# A helical minibinder against a Paenibacillus histidine phosphatase family protein

Target, a histidine phosphatase family protein from Paenibacillus: MRSIGLVRHFRVVVRRPKRAWLTAEQFNAWMDLYDYADIEPADFDPNGQEWDECISSDLPRAAATAGGIFSGTVRYTDKLREIKFAAVNLPGVRLHYNLWLLLGRLAWYFGHRSQPEGRQATEHRAREVADLLQTEYSAANVLTVTHGAFMQVLVKELRTRGYKGSRILHPRNGKLYLFQFEGD

Starting binder, 68 residues: DDDDDDDDDEKSRRVNEAIERYKAAIRRAYLEGDDPKAFRLGFELYDYITDLLGGDFDAFQDIVDVLL

The predicted pose of the binder on its target:
């Protein structure tokens, strides 16, 4: 009996900047502000299923979500954190928030030194999480509370291991995505 | 692929296809040691995605936040 339920934390209350022209430092400051912002609690649909265990990212937005959707003891790990993110190194330049975001994500993908965590490191973390789920939680239906970008990397790893679940183009906040290992 | 997200899924797919094409060009720029070219290609991609999404700031962020 084994289901992995992936959940992206509830929406945070802090609004990302509008079309503001930001330096790299200002962009990074917004990333820090977002990391510790409060969440907007919402309804959670457990998909008609009982959940035996819950593991969660230790970032406040995920921990608060886990506490709101699971009534038992939540176990925390920094392996479920969102991909660490920083502005690319363009000194003296002001860019729109969305442009910093795009450039940084591309830099993450190519492992550019501007990013505190590159794609290979993120994939390694995802493998560590998948190992944990398959060993310590192998006999449980486990809620796994994490973040949007990391969820995508974790889903790729789970599928490589033979898990089946719905396709996720855009992980929605507070939505349950069910994954089950079936020998196909 | 569920439900009332069909228009958003189509836009996401078109954005992802453009990103994949630009990844190849950006990879080549980095291999050539041409960081300025890689950034310029990123600016072009930014403009393309912005136009595709009709200037929808939030849609841009939602798609790029989960870009692989």
């Amino acid at each position: 009996m084994r289901s992995i339920g992936l959940v992206r934390h509830f929406r945070v209350v802090v609004r990302r900047p509008k079309r503001a022209w930001l330096t790299a430092e200002q962009f990074n400051a917004w990333m820090d502000l977002y990391d510790y912002a409060d969440i907007e609690p919402a309804d959670f649909d457990p998909n008609g299923q009982e959940w035996d265990e819950c593991i969660s990212s230790d970032l406040p937005r995920a921990a608060a979500t886990a506490g709101g959707i699971f009534s038992g003891t939540v176990r925390y790990t920094d392996k479920l954190r969102e991909i660490k993110f920083a502005a690319v190194n363009l000194p003296g330049v002001r860019l729109h928030y969305n442009l910093w975001l795009l450039l940084g994500r591309l830099a993450w993908y190519f492992g550019h030194r501007s990013q505190p965590e590159g794609r290979q490191a993120t994939e390694h973390r995802a493998r560590e999480v998948a190992d944990l789920l398959q060993t310590e939680y192998s006999a449980a239906n486990v809620l796994t509370v994490t973040h949007g970008a990391f969820m995508q990397v974790l889903v790729k790893e789970l599928r490589t291991r033979g898990y089946k679940g719905s396709r996720i183009l855009h992980p929605r906040n507070g939505k349950l995505y069910l994954f089950q290992f079936e020998g196909d | 692929d569920d439900d009332d997200d069909d228009d958003d899924d189509e836009k996401s797919r078109r954005v992802n296809e453009a990103i994949e094409r630009y990844k190849a060009a950006i990879r080549r720029a980095y291999l050539e040691g041409d960081d300025p070219k890689a950034f310029r290609l990123g600016f072009e991609l930014y403009d393309y995605i912005t136009d595709l999404l009709g200037g929808d700031f939030d849609a841009f962020q939602d798609i790029v936040d989960v870009l692989l």

The site centers on a helical stretch of the target from Y97 to F110, which exposes leucines and aromatic side chains to the binder's three helices. Beside it lie target loops carrying R16, K18 and L169 to R172. All structures and effects described here are computed, and none rests on a binding measurement.

Substitutions are always in the binder. Each variant is built on and compared with the reference, the best design up to that point.

## The helical face and its flanking arginines

K23M+I49M+F60L+D65S is predicted to weaken binding greatly. M23 adds contact with target L106, but M49 and L60 largely or wholly give up target L102. S65 loses both the salt bridge to target R16 and the backbone hydrogen bond to R105. Thinner coverage of the leucine surface is a plausible cause, though no substitution is isolated.

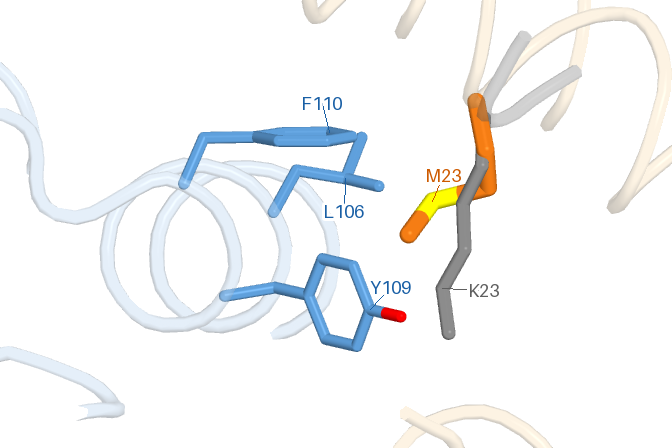
K23M beside target L106, Y109 and F110, with the old side chain in gray, the new one in orange and target residues in blue. In every panel, a dashed line is a polar contact in that particular model; only those that persist from model to model count as bonds in the text.

With L45F+F57Y, predicted affinity decreases sharply. In the reference, L45 lies against target L102, while F57 rests on target K18 and R19. The variant cannot be placed on the target with confidence, so any crowding by the added ring or hydroxyl remains conjecture.

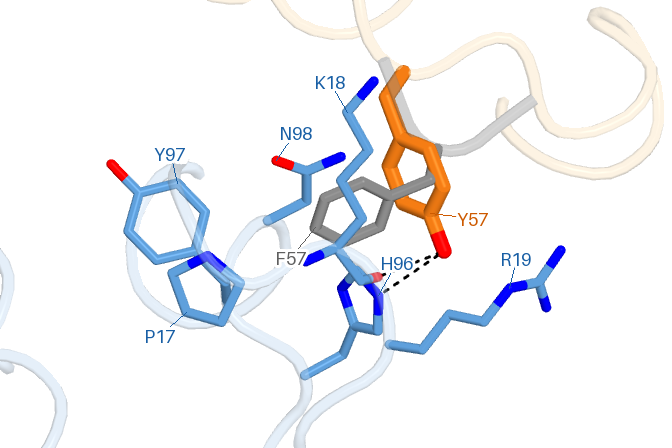
F57Y with target K18, R19, H96, Y97 and N98.

R27H+Y30W+G42A+F60T is predicted to be strongly deleterious. H27 retains target F110, W30 trades it for V88, L106 and A107, and A42 reaches target L103. However, T60 abandons target N98 and L102, and binder I26 loses L106 and F110. The new contacts apparently fail to compensate for those lost along the target helix.

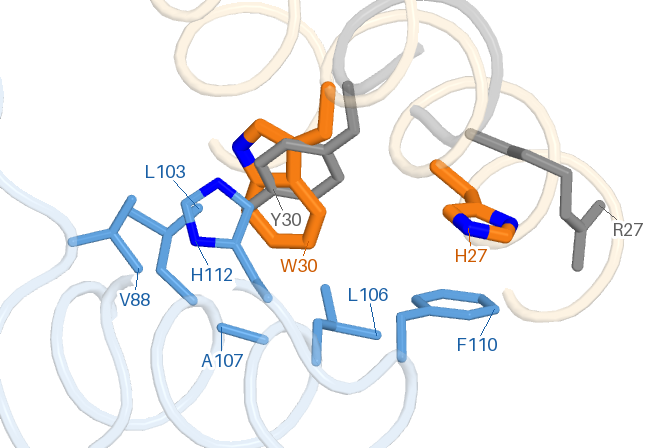
Y30W and R27H near target V88, L106, A107, F110 and H112, with the old binder laid onto the new pose.

D5V leaves predicted binding essentially unchanged. The salt bridge from D5 to target R172 disappears, and valine finds no lasting partner. This ion pair seems dispensable, as is common where water competes for both charges.

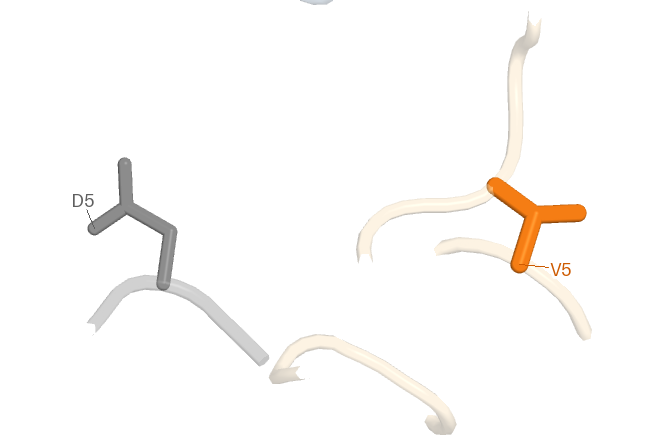
D5V, with the old binder laid onto the new pose and no target residue near enough to be drawn.

F43Y+Y46N is predicted to diminish binding substantially. Y43 leaves target L103 for W21 and L95 and hydrogen-bonds to the R94 backbone, while the smaller N46 keeps target L99 but loses N98. Binder F57 and Q61 also lose their hydrogen bonds to N98, suggesting a poorer fit around this end of the target helix.

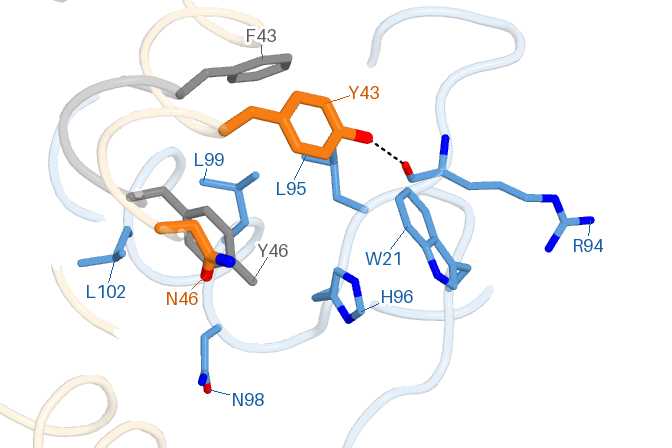
F43Y and Y46N with target W21, R94, L95, N98 and L99.

For G42Y+D62Y+D65Q+L67Y, predicted binding is greatly reduced, and no reliable arrangement of the complex emerges. The substitutions remove the acids that paired with target R16, replace a leucine touching R105, and put a large ring where G42 faced the target leucines. Lost charge pairing and crowding are both possible explanations.

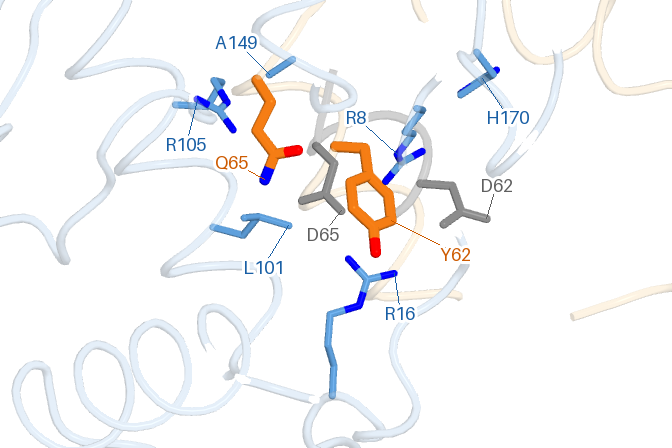
D65Q and D62Y near target R8, R16, R105 and H170, with the variant laid onto the earlier design's pose.

## The H170 loop and the L106–F110 patch

Predicted affinity increases with D8M+D62E+D65L+V66T. M8 gains contact with target H170, and the longer E62 pairs with target R8 as well as R16. L65 exchanges a salt bridge for nonpolar contact with target L101. T66 keeps the packing of valine against target G148 and P171 while adding a hydrogen bond to H170. Better engagement of H170 may contribute, but the credit belongs to the set, which is carried into the new reference.

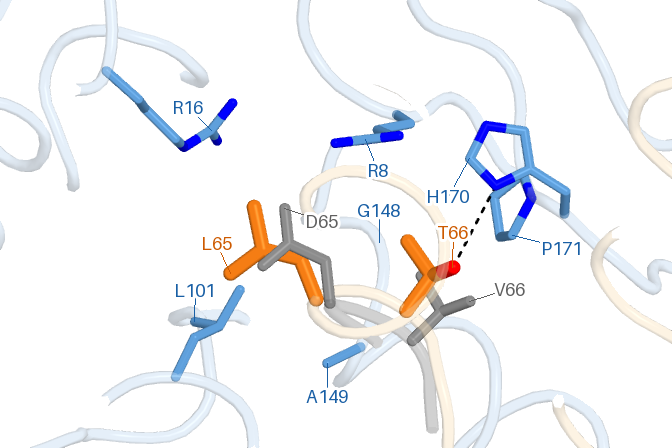
V66T and D65L with target R16, L101, G148, H170 and P171.

I26L is predicted to strengthen binding. Both isomers touch target L106 and F110, but with leucine, binder Y30 gains target A107 and binder L45 gains L106, while a couple of other contacts lapse. Moving the branch away from the backbone probably lets the surrounding side chains fit better, and leucine also suits a helix. The reference now includes L26.

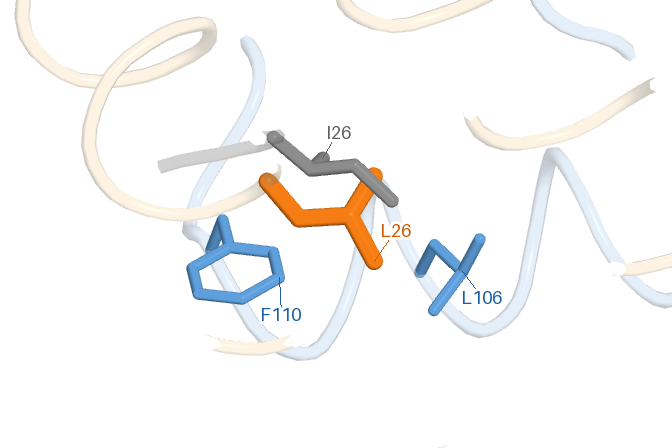
I26L against target L106 and F110.

L26F+F39E+L65V+L67E brings a large decrease in predicted affinity. F26 keeps the same partners, but E39 loses target V88 and sets a charge beside L90. V65 no longer reaches target F85, and E67 only grazes the target. Binder F43 and L45 also lose target L103 and L106, respectively, consistent with looser nonpolar packing.

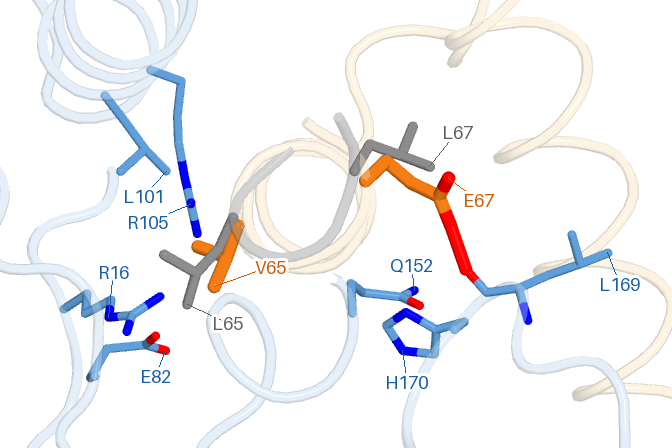
L65V and L67E with target L101, R105, Q152, L169 and H170.

## The loops around the target helix

D5S+Y30R+F57L+V64M is predicted to be roughly neutral. S5 hydrogen-bonds to target R172, and R30 to the F110 backbone, although it gives up A107 and H112. L57 shifts to target H96 and preserves the backbone hydrogen bond to N98, while M64 keeps target L102 and trades R105 for L101. Gains and losses may cancel, and the reference stands.

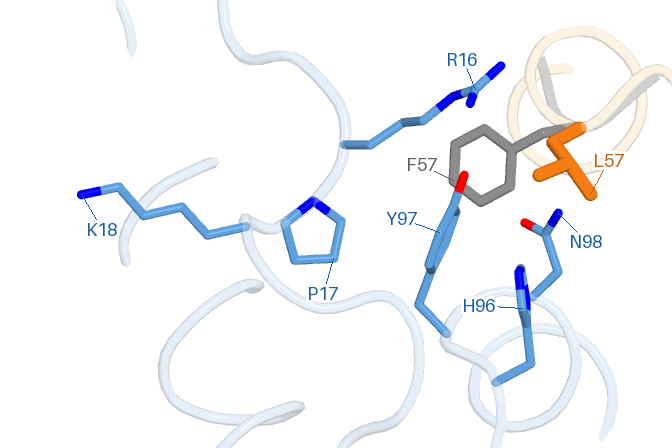
F57L with target R16, K18, H96, Y97 and N98.

Predicted binding is much reduced by D5W+G42M+F57Y+E62R. W5 lies against target R172, M42 reaches L103 and L106, and Y57 moves to H96. R62 loses the salt bridge to target R8 and the hydrogen bond to H170. A positive charge near the target's arginines is probably unfavorable, and bulk at position 42 may explain why binder Y30 loses target A107 and H112.

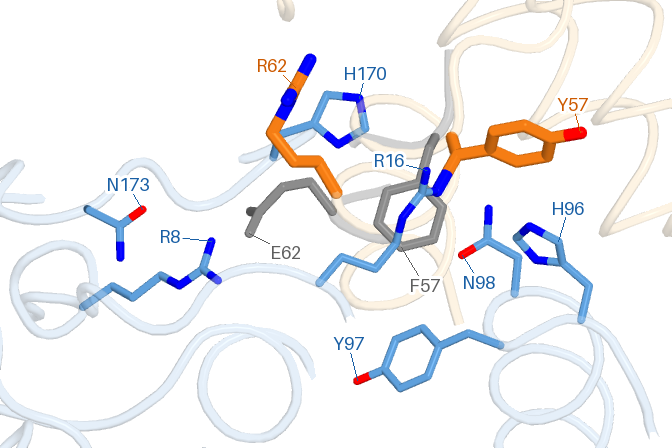
F57Y and E62R with target R8, R16, H96, N98 and H170.

After F39S, predicted binding is about the same. Serine gives up the ring's packing on target V88 and L90, while binder I49 and V64 pick up target L102 and L101. The ring therefore appears unnecessary, and the reference is retained.

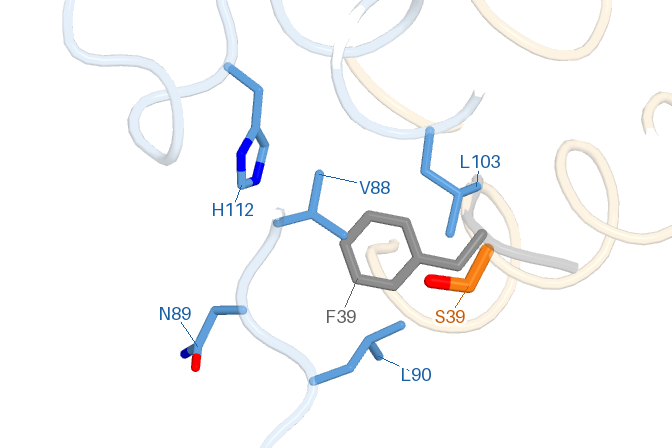
F39S near target V88, L90 and L103.

R13V+L26F+V64Y+T66E is predicted to weaken binding markedly. V13 gains target L169 and F26 keeps L106 and F110, but Y64 loses L102. E66 forms a salt bridge with target R16 while leaving G148 and P171, and binder M8 loses H170. The new ion pair seems a poor exchange for that close packing.

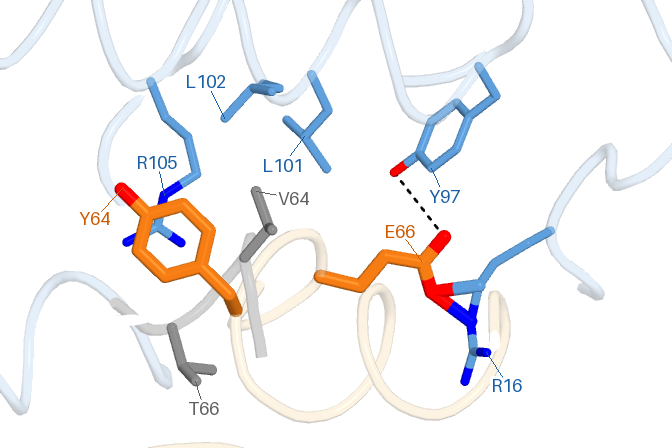
T66E and V64Y near target R16, L101, L102 and R105, with the old binder laid onto the new pose.

Q61E makes no appreciable difference to predicted affinity. Glutamate keeps the packing on target R16, Y97 and L101, and adds a salt bridge to R16 and a hydrogen bond to Y97. The cost of stripping water from the charge may offset these bonds. The substitution is not retained.

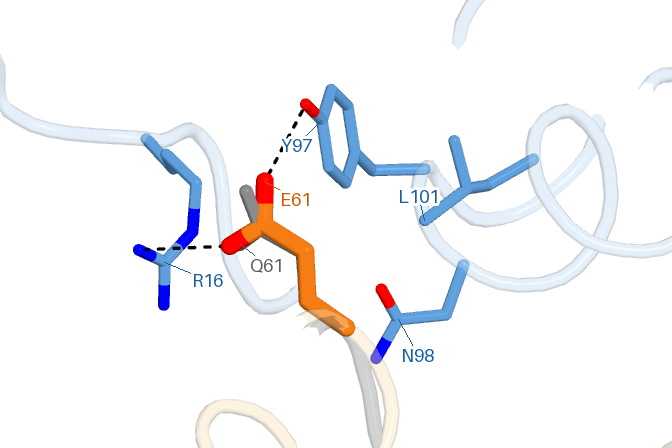
Q61E with target R16, Y97, N98 and L101.

## The binder's tail and the surface around N98

Y48D+L67V is predicted to boost binding. Position 48 has no persistent target contact with either side chain. Whereas L67 only brushes target R105 and L169, V67 makes a backbone hydrogen bond to R105, and binder I49 and V64 gain target L102 and L101. The tail may sit better, although an indirect effect of D48 cannot be excluded. Both substitutions enter the reference.

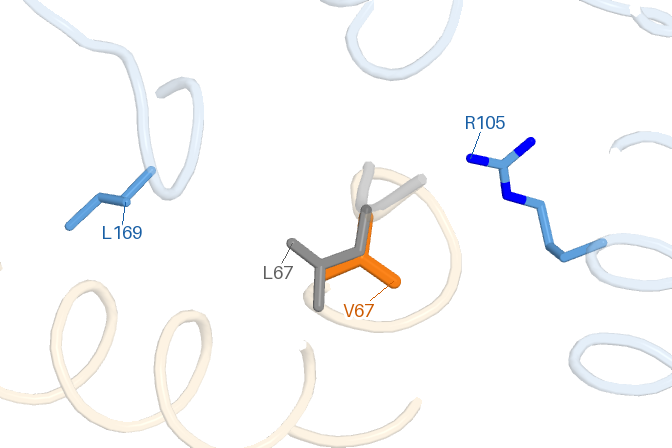
L67V near target R105 and L169.

With S12T+F43V+D47N+Q61R, predicted binding is largely unchanged. T12 reaches target L169, position 47 stays out of contact, and R61 turns from target R16 to R15. V43 keeps only target L99, but binder F39 takes over L95 and L103, which may cover for the missing ring. The reference stays in place.

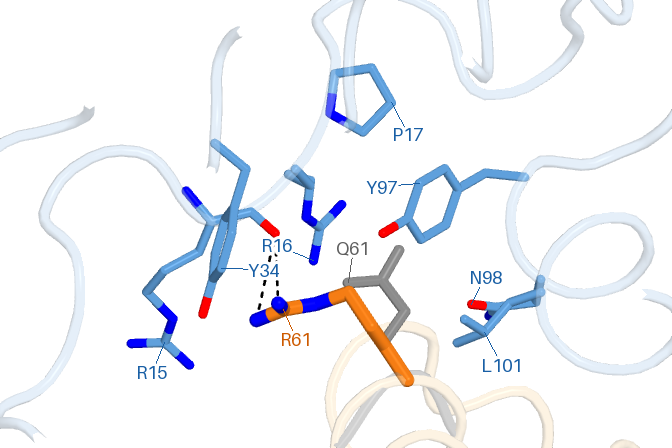
Q61R with target R15, R16 and Y97.

F57N is predicted to be essentially neutral and is not carried forward. Asparagine loses the packing on target K18 but still hydrogen-bonds to N98, while binder Q61 loses its hydrogen bond to target R16. An aromatic side chain does not appear to be needed here.

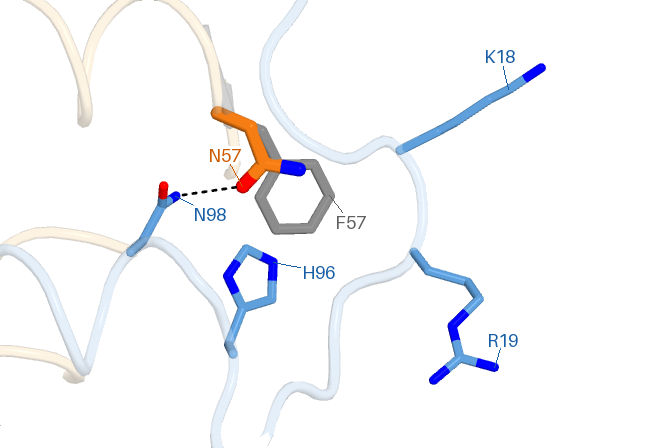
F57N with target K18, R19, H96 and N98.

S12A+D35S+F60G+E62N is predicted to be severely deleterious. A12 touches target L169, but S35 loses the hydrogen bond to H112 and the salt bridge to R113, and N62 loses the salt bridge to R8. G60 vacates target L102 and may also destabilize the binder's third helix. Any of these losses could contribute.

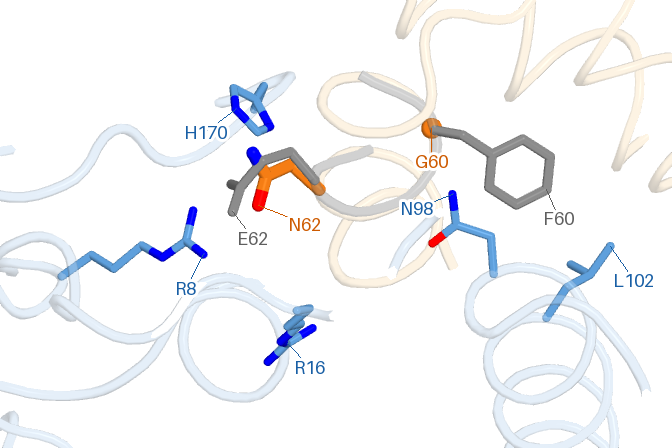
E62N and F60G with target R8, R16, N98, L102 and H170.

## The resulting complex

The best design carries D8M+I26L+Y48D+D62E+D65L+V66T+L67V. Its predicted binding is greatly improved over the starting binder, and its interface is modelled with confidence.

Its sequence: DDDDDDDMDEKSRRVNEAIERYKAALRRAYLEGDDPKAFRLGFELYDDITDLLGGDFDAFQEIVLTVL

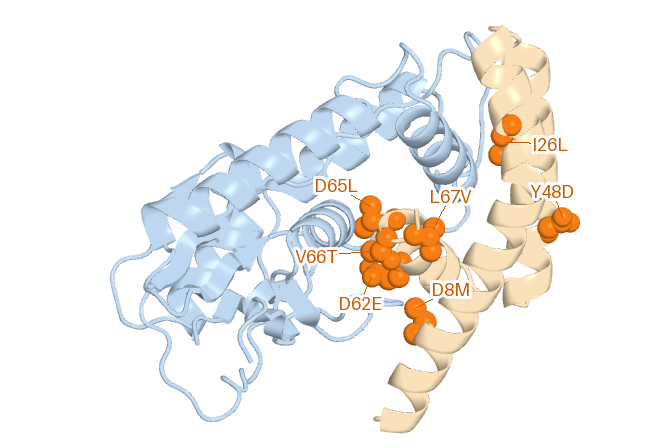
The whole final complex, with the target in pale blue, the binder in pale orange and side chains that differ from the start as orange spheres.

## What the target asks of a binder

The predictions favor close nonpolar coverage of the target helix. Binder L26 fits target L106 and F110 better than isoleucine, the only gain traced to a single substitution. Binder L45, I49, F60 and V64 surround target L102, Y46 covers N98 and L99, and L65 lies near L101 and F85.

Beside this surface, the favored design places an acid at binder position 62 for target R8, methionine at 8 against H170, and a compact threonine at 66 that packs on G148 and P171 and hydrogen-bonds to H170. Binder D35 meets target H112 and R113, and V67, introduced together with D48, accompanies a backbone hydrogen bond to target R105.

Binder positions 5, 39, 57 and 61 each accept a change of character with little predicted effect, so a visible salt bridge or ring contact need not add affinity. The predictions argue against shrinking F60, enlarging G42, removing the acid at 62, and placing phenylalanine at 26 or tyrosine at 57. Each of these appears repeatedly in variants with much weaker predicted binding, but always alongside other substitutions, so the individual costs remain uncertain.